# GILT from *Tigriopus californicus*: nanobody interface notes

The target is gamma-interferon-inducible lysosomal thiol reductase (GILT) from *Tigriopus californicus*; the chain shown may be one domain of it.

Target sequence: MRVLAWSIFFALNVVSVVHGQSNPVLVELYYESLCPYCQEFFLNQLNGTQNILQDSGIMEVRIYPYGNAQQEQLPDGSWNFTCQHGHRECLGNIAEACILDEAQYDPALFMNVIACMEASNDPADATEACVKQWSKLDYDQINTCREGPKGIKLHHEMGLKTESLDPEHNFVPWIVVDGKHSNDIQNQAQDNLLKFVCESFGGEKPSECQEVKSVWDRMLALYQRIKIDIL

Starting nanobody, the first reference (both chains numbered sequentially): EVQLVESGGGLVQAGESLRLSCAASGSITTIDITGWYRQPPGKQREGVAAILSDGITDYAESVKGRFAISKANAKNTVYLQMNSLRPEDTAVYYCKVLYEERTYWGQGTQVTVSS

Co-folded model of the target and the binder:
Amino acid sequence: MRVLAWSIFFALNVVSVVHGQSNPVLVELYYESLCPYCQEFFLNQLNGTQNILQDSGIMEVRIYPYGNAQQEQLPDGSWNFTCQHGHRECLGNIAEACILDEAQYDPALFMNVIACMEASNDPADATEACVKQWSKLDYDQINTCREGPKGIKLHHEMGLKTESLDPEHNFVPWIVVDGKHSNDIQNQAQDNLLKFVCESFGGEKPSECQEVKSVWDRMLALYQRIKIDIL
Amino acid sequence: EVQLVESGGGLVQAGESLRLSCAASGSITTIDITGWYRQPPGKQREGVAAILSDGITDYAESVKGRFAISKANAKNTVYLQMNSLRPEDTAVYYCKVLYEERTYWGQGTQVTVSS
């Protein structure tokens, strides 16, 4: 009885660890606001996956706007930034960092706003419309942040986090999952984040992981088949 | 790079029609796939319709017979004609394209259908 109860409890504890006590999959995105591939990842993968999984508890998301920017401390102690896609990218990064801070880094509060901004040709310019359309966040606080020293400080801190990556990033979007980066992780997460997270989760998969093939997925499969037959 | 401009959203009454447009700009040639997604309030984003460059179409079951996707190749523009709109069609509608093995999203346009 005790050995059977221990075996059942051990199997139930292993099953409970697998089914109900597994840590969420931590997805970290290192990006910059005007990178087309970063924008593509937000729109094709990250926003939708977060919205599908947000109530399931199997994914935790952190995002870091900075990317391939560089920073230099000025004599007065402030920071100057040089962004890969120009000054407007720095302003977009800063605006997004301010949104993250106002949302207290809660993806349920920031993800639709950031995705809205990343769908724009000028994320910095889209800030007011996206915040007001997709959130209850305080735009006046966000605008004060992005126009003042707080925004500079937040972007500097995003830079410190990005610059501390090991291995060092050499492109964006740079995707880290459960503290690890590899070409395999990058390619799978960038191709189908929902599938990757659902397969990586160690516990019982929520019903949100049971995909119904979308119209797009059916059409993509047809397109790829036609392309192979022609080649 | 490809830039997508969505238009045609708005507020309408049940039974009315709207036509959404997705215009692609930049130095582009043929878009391989264009699709429409929608995200109802508090719900998951869902696929609505898609069209291949050769004109093959597909639809979600919930919109078949009411929605029609079409394209104007000369304008690099894809349309979603939405007829017999219902309150449950209320959502943000997103355009998605496949071009040169990469996917691109529009920023979305709000459609609100009141009873």

Everything here is computed: a structure prediction model supplies the poses and the verdicts, and no assay has tested any of them.

## Base of CDR2 and end of CDR3

Computed I51L/R102V versus the reference: flat for predicted binding. The starting nanobody stays the reference.

I51 sits in the binder's CDR2 and only grazes the target's M219; L51 does the same. R102, late in CDR3, has no lasting contact with the target, and neither does V102. The pose moves a little: the binder's L52 gains packing on target Y223, while D32 in CDR1 loses its H-bond to that same tyrosine. The flat result probably reflects how little either mutated side chain touches.

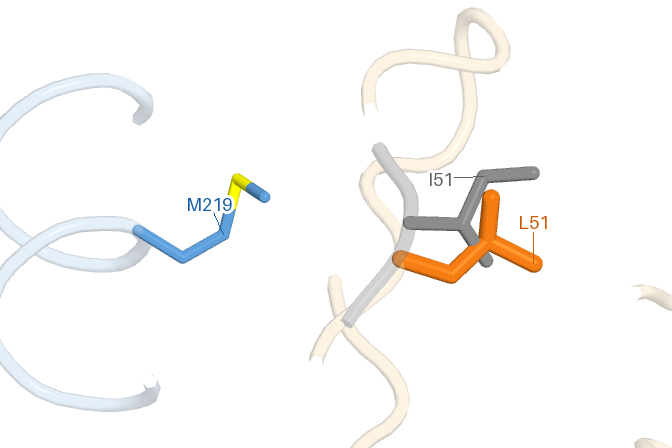
Close-up of I51L beside target M219, with the old side chain in gray, the new one in orange and the target in blue. Only one of the repeated predictions is pictured each time, with dashes for its possible hydrogen bonds; some don't hold up in repeat predictions, and the text doesn't count them.

## Tip of CDR2

The D54N/I56T/T57N mutant should bind the target more tightly than the reference, by a plain margin in the prediction. It becomes the new reference.

All three positions lie in CDR2. D54 has no steady partner, whereas N54 packs against the target's C116 and W134. I56 packs on target L222; T56 keeps that contact and adds packing and an H-bond with N47. T57 only brushes M219, but N57 packs on and H-bonds to target N44, and its backbone pairs with the backbone of L43. The pose shifts as well, and L52 now reaches Y223. The likely reason for the gain is that small polar side chains suit the asparagines on this part of the target. The three mutations arrive together, so none can be credited alone.

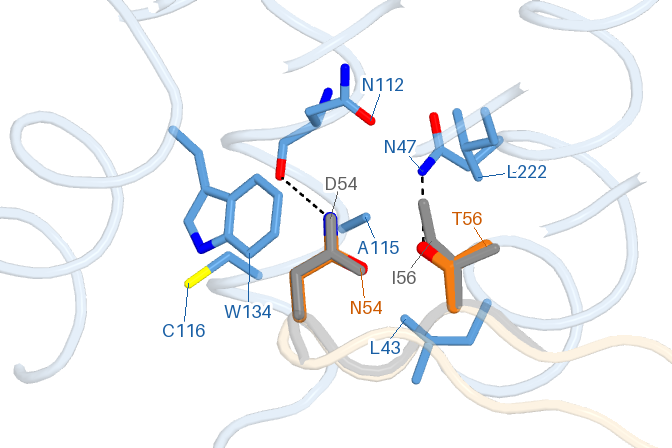
Close-up of D54N and I56T near target L43, N47, N112, A115, C116, W134 and L222, with the old binder laid onto the new pose.

## CDR2 tip and CDR3 together

N54D/E101L against the reference: predicted worse, and by a wide margin. The reference is unchanged.

In the reference, N54 packs on target C116 and W134, while E101 in CDR3 forms a salt bridge with target K227 and an H-bond to Y223. The mutant has no pose the model trusts, so its new contacts can't be read. L101 has no charge to offer K227 and cannot H-bond through its side chain, which may explain part of the loss. How much is due to N54D remains open.

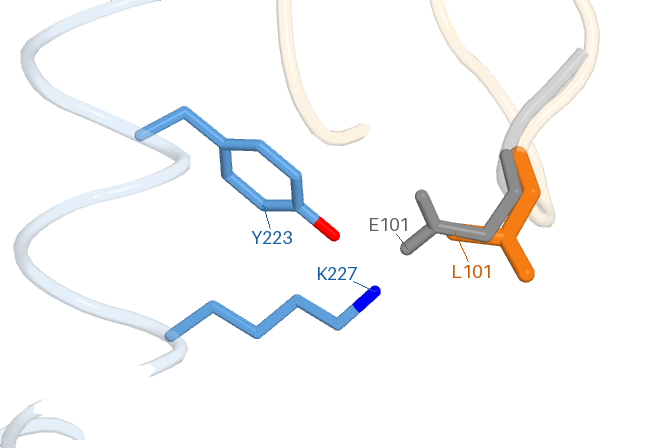
Close-up of E101L near target Y223 and K227, with the variant laid onto the earlier design's pose.

Consider N54Y/T56L/N57Y. Relative to the reference, the predicted affinity is lowered, plainly but not drastically. The reference stays.

Here the whole CDR2 tip changes. The reference has N54 against C116 and W134, T56 H-bonded to N47, and N57 H-bonded to N44, all on the target. The mutant's pose is too uncertain to show what replaces them. Two bulky tyrosines and a leucine probably fit poorly where compact polar residues sat, though the prediction cannot say which mutation hurts most.

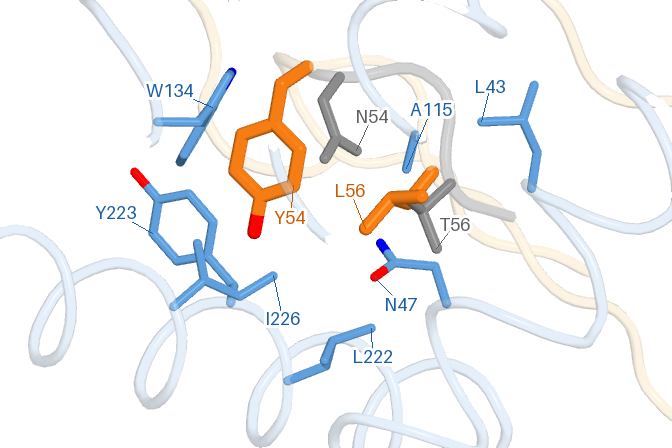
Close-up of N54Y and T56L near target L43, N47, A115, W134, L222, Y223 and I226.

Computed N54F/D58W/K96M versus the reference: strongly negative for predicted binding. The reference stays.

N54 again starts against target C116 and W134. D58, at the far end of CDR2, packs on V215 and forms a salt bridge with target R218, and K96 in CDR3 packs on W216. No dependable pose emerges for the mutant. Phenylalanine gives up the polar group of N54, and tryptophan gives up the charge that D58 presents to R218; either could contribute, and the bundle doesn't separate them.

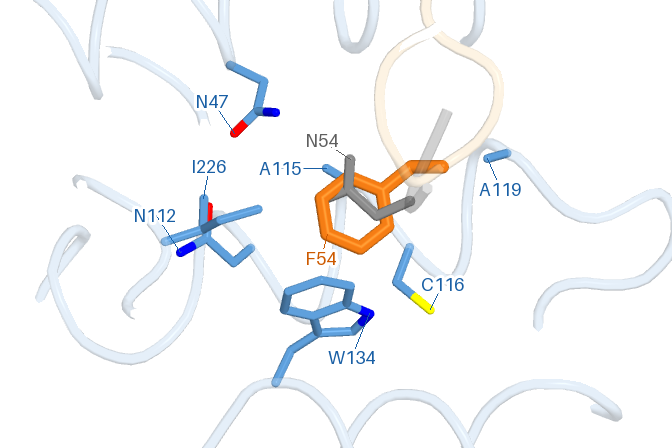
Close-up of N54F near target N47, N112, A115, C116, A119, W134 and I226.

## The W216 and Y223 surface

The I51F/L98M mutant should bind the target much more tightly than the reference. It is carried forward as the new reference.

L98 in CDR3 packs on target W216 and Y223; M98 keeps both and adds L220. F51, like I51, barely meets M219. Elsewhere, the binder's A50 gains packing on V215, T56 gains M219, and N54 gains an H-bond to N112, while the backbone of Y59 loses its H-bond to R218. A long, flexible methionine plausibly suits this greasy, aromatic surface, but I51F comes with it and may also matter.

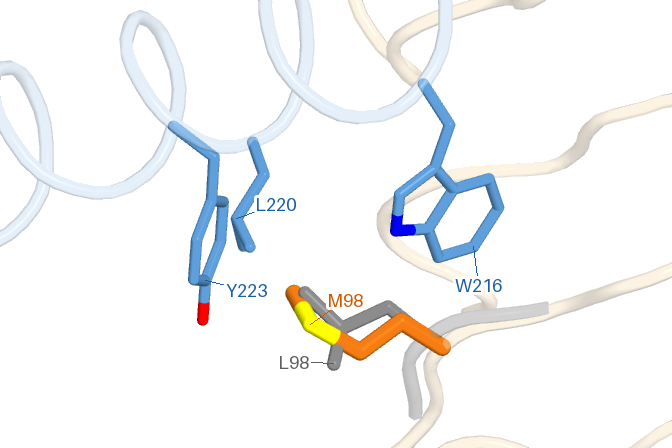
Close-up of L98M near target W216, L220 and Y223.

I33F/L52Y/G55V against the reference: predicted far worse. The reference stays.

I33 in CDR1 packs on target W216, M219, L220 and Y223. L52 in CDR2 packs on W134, M219, L222 and Y223, so both residues are well buried among hydrophobic partners. G55 only grazes L43 and A119. The mutant's pose is unreliable. Larger aromatic rings probably crowd a surface already filled by I33 and L52, but V55 cannot be ruled out as a cause.

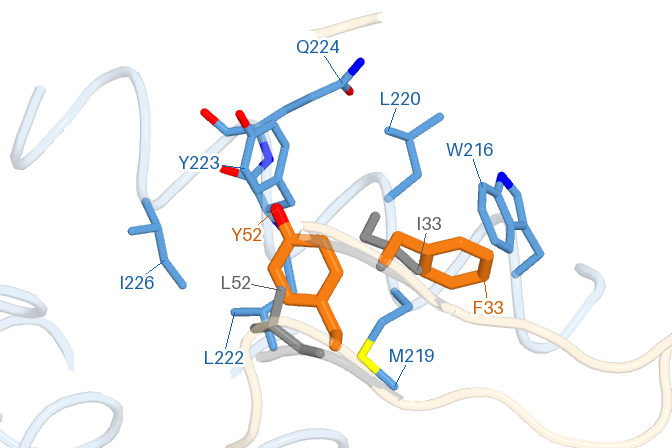
Close-up of I33F and L52Y near target W216, M219, L220, L222, Y223, Q224 and I226, with the variant laid onto the earlier design's pose.

Consider T34L/L52T/Y59K. Relative to the reference, the predicted affinity is greatly lowered. The reference stays.

This time the new contacts are visible. T34 in CDR1 grazes target W216, and so does L34. T52 keeps only M219 of the four residues that L52 packs on. K59 replaces a tyrosine with slight contacts and forms a salt bridge with the target's E40. That new charge pair evidently doesn't rescue the design; the likeliest cause is the smaller, more polar T52 losing hydrophobic packing.

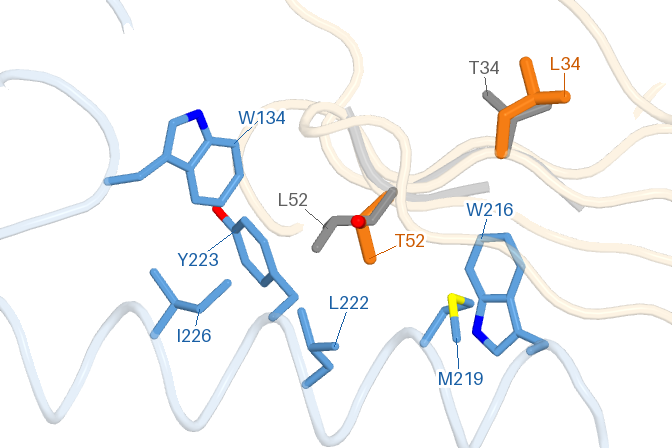
Close-up of T34L and L52T near target W134, W216, M219, L222, Y223 and I226.

## CDR2 contacts with N112, N44 and N47

Computed N54D/M98L versus the reference: strongly negative for predicted binding. The reference stays.

N54 now H-bonds to both the side chain and the backbone of target N112, besides packing on C116 and W134. M98 packs on W216, L220 and Y223. The mutant returns both positions to their starting residues, and the model finds no pose it trusts. Aspartate brings a negative charge where a neutral amide is well placed, a possible reason, though M98L may share the blame.

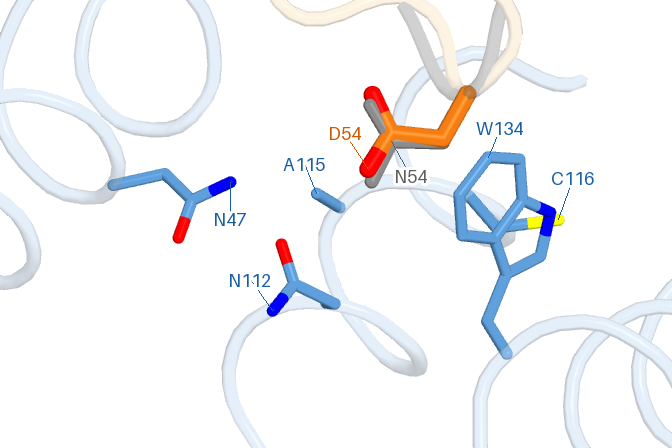
Close-up of N54D near target N47, N112, A115, C116 and W134, with the variant laid onto the earlier design's pose.

The L52Y/G55R/D58H mutant should bind the target far less tightly than the reference, which stays.

L52 has its four hydrophobic or aromatic partners, G55 lies lightly against target L43 and A119, and D58 keeps its salt bridge with R218. The mutant's contacts can't be read with confidence. Arginine is a large, charged replacement for a glycine close to the target, so crowding is a fair guess, but all three mutations remain suspects.

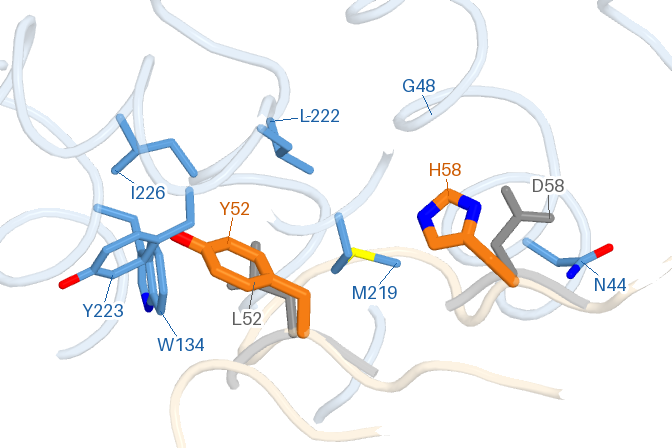
Close-up of L52Y and D58H near target N44, G48, W134, M219, L222, Y223 and I226, with the variant laid onto the earlier design's pose.

T34V/N57Q/V97I against the reference: predicted far worse. The reference stays.

Q57 keeps the H-bond to target N44 and the backbone pairing with L43, but no longer packs on N44. V34 and I97 graze W216 just as T34 and V97 do. N54, itself unmutated, loses its H-bond to N112. The longer glutamine may disturb the fit of the CDR2 tip; even so, these modest changes don't fully account for so large a drop.

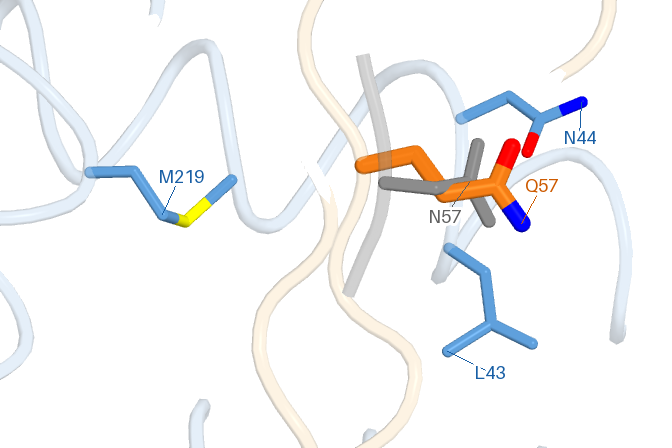
Close-up of N57Q near target L43, N44 and M219.

Consider T56I/N57T/M98L. Relative to the reference, the predicted affinity is greatly lowered, and the reference stays.

I56 packs on target N47, A115, M219 and L222, one more residue than T56, but loses the H-bond to N47. T57 still H-bonds to N44, without the packing or the backbone pairing to L43. L98 drops L220. N54 also loses its H-bond to N112, and A50 its packing on V215, while the backbone of Y59 regains its H-bond to R218. Extra hydrophobic contact at I56 apparently doesn't make up for the lost polar contacts.

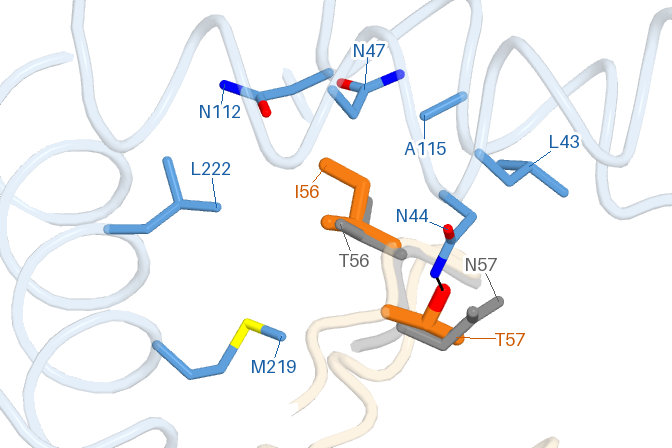
Close-up of T56I and N57T near target L43, N44, N47, N112, A115, M219 and L222.

## Far end of CDR2

Computed D58G/Y59L/V97T versus the reference: positive for predicted binding, by a plain margin. This mutant becomes the new reference.

D58 gives up its salt bridge with target R218 and its packing on V215; G58 makes only slight contacts. L59 touches little, as Y59 did, and T97 grazes W216 as V97 did. L52 loses M219. The clear gain lies next door, where the binder's framework residue K64 packs on target D191 and forms a salt bridge with it. That new charge pair may outweigh the one lost at R218, but the three mutations are not separated.

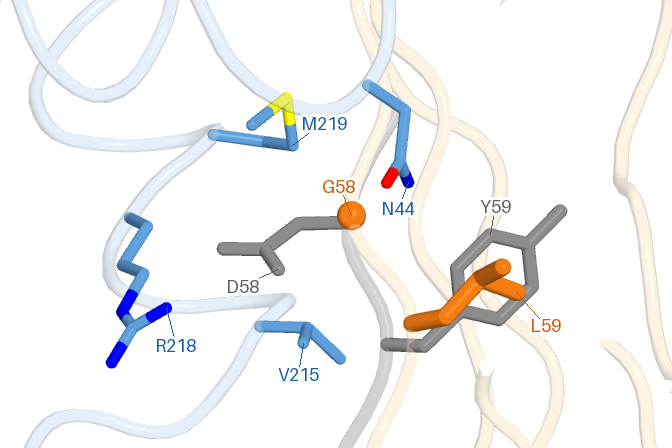
Close-up of D58G and Y59L near target N44, V215, R218 and M219.

The T56I/N57T/L59Y mutant should bind the target far less tightly than the reference, which stays.

T56 H-bonds to target N47, and N57 H-bonds to N44 and pairs with the backbone of L43. L59 has only slight contacts with N44 and V215. The model offers no reliable pose for the mutant. Isoleucine cannot H-bond to N47 through its side chain, which is a plausible part of the loss; the share due to N57T or L59Y is unknown.

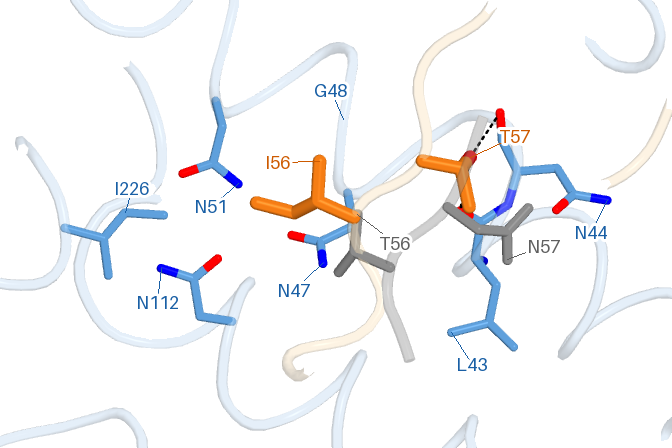
Close-up of T56I and N57T near target L43, N44, N47, G48, N51, N112 and I226.

## L52 and its hydrophobic neighbors

T34V/L52F against the reference: predicted far worse. The reference stays.

F52 packs on more of the target than L52 does, adding M219 and I226 to W134, L222 and Y223. V34 still only grazes W216. Meanwhile, N54 loses its backbone pairing with C116, and E101 loses its salt bridge with K227. The bulkier ring may gain its contacts at the expense of those polar ones, though the contacts alone don't settle the size of the drop.

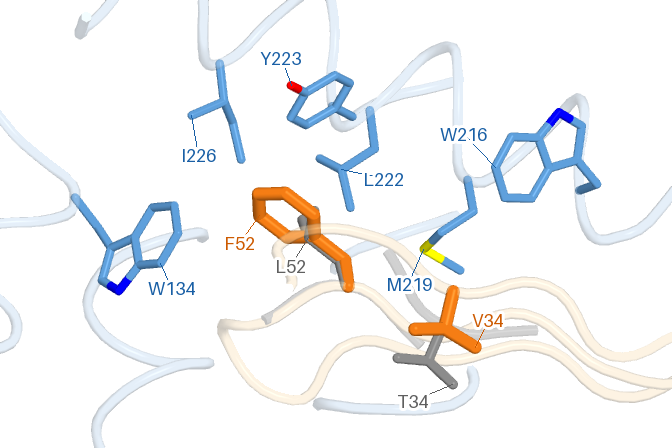
Close-up of T34V and L52F near target W134, W216, M219, L222, Y223 and I226.

## Best design

The best design is the D58G/Y59L/V97T mutant, which also carries D54N, I56T, T57N, I51F and L98M. It is predicted to bind far better than the starting nanobody, with a confident modelled interface.

Best sequence: EVQLVESGGGLVQAGESLRLSCAASGSITTIDITGWYRQPPGKQREGVAAFLSNGTNGLAESVKGRFAISKANAKNTVYLQMNSLRPEDTAVYYCKTMYEERTYWGQGTQVTVSS

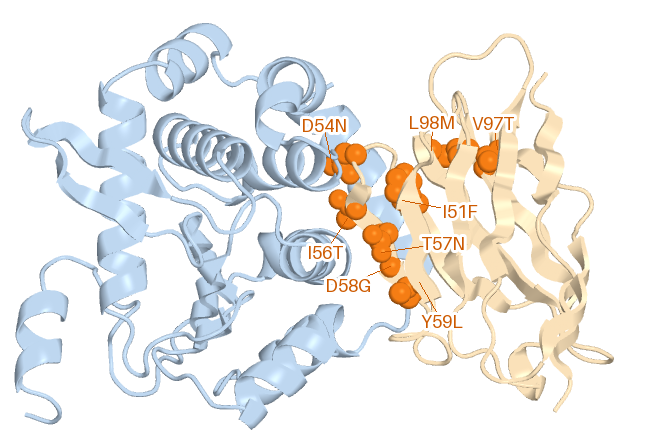
The whole final complex, with the target in pale blue, the binder in pale orange, and the side chains that differ from the start as orange spheres.

## What this target wants from a binder

The predictions favor a hydrophobic core ringed by exact polar contacts. In the core, I33, L52 and M98 cover target W216, L220, L222, Y223 and W134. Medium-sized, flexible aliphatic side chains look best. Tyrosine, threonine and phenylalanine at 52 all appear in losing mutants, as does phenylalanine at 33. M98 arrives with a large gain, and both mutants that return it to leucine lose, always with other mutations alongside.

At the CDR2 tip, the predictions favor compact, neutral polar residues: N54 for N112, C116 and W134, T56 for N47, and N57 for N44 and L43. Aspartate or a large aromatic at 54, leucine or isoleucine at 56, and tyrosine, glutamine or threonine at 57 occur only in losing mutants once this tip is in place. None is tested alone, so these are leanings rather than rules.

Charge helps at the edges, where E101 faces K227 and K64 faces D191. An acid at 58 can pair with R218 but seems dispensable, since glycine there is part of the best design; tryptophan and histidine at 58 appear only in losing mutants. It seems wise to avoid bulk at G55, and to be wary of trading a specific H-bond for more hydrophobic contact.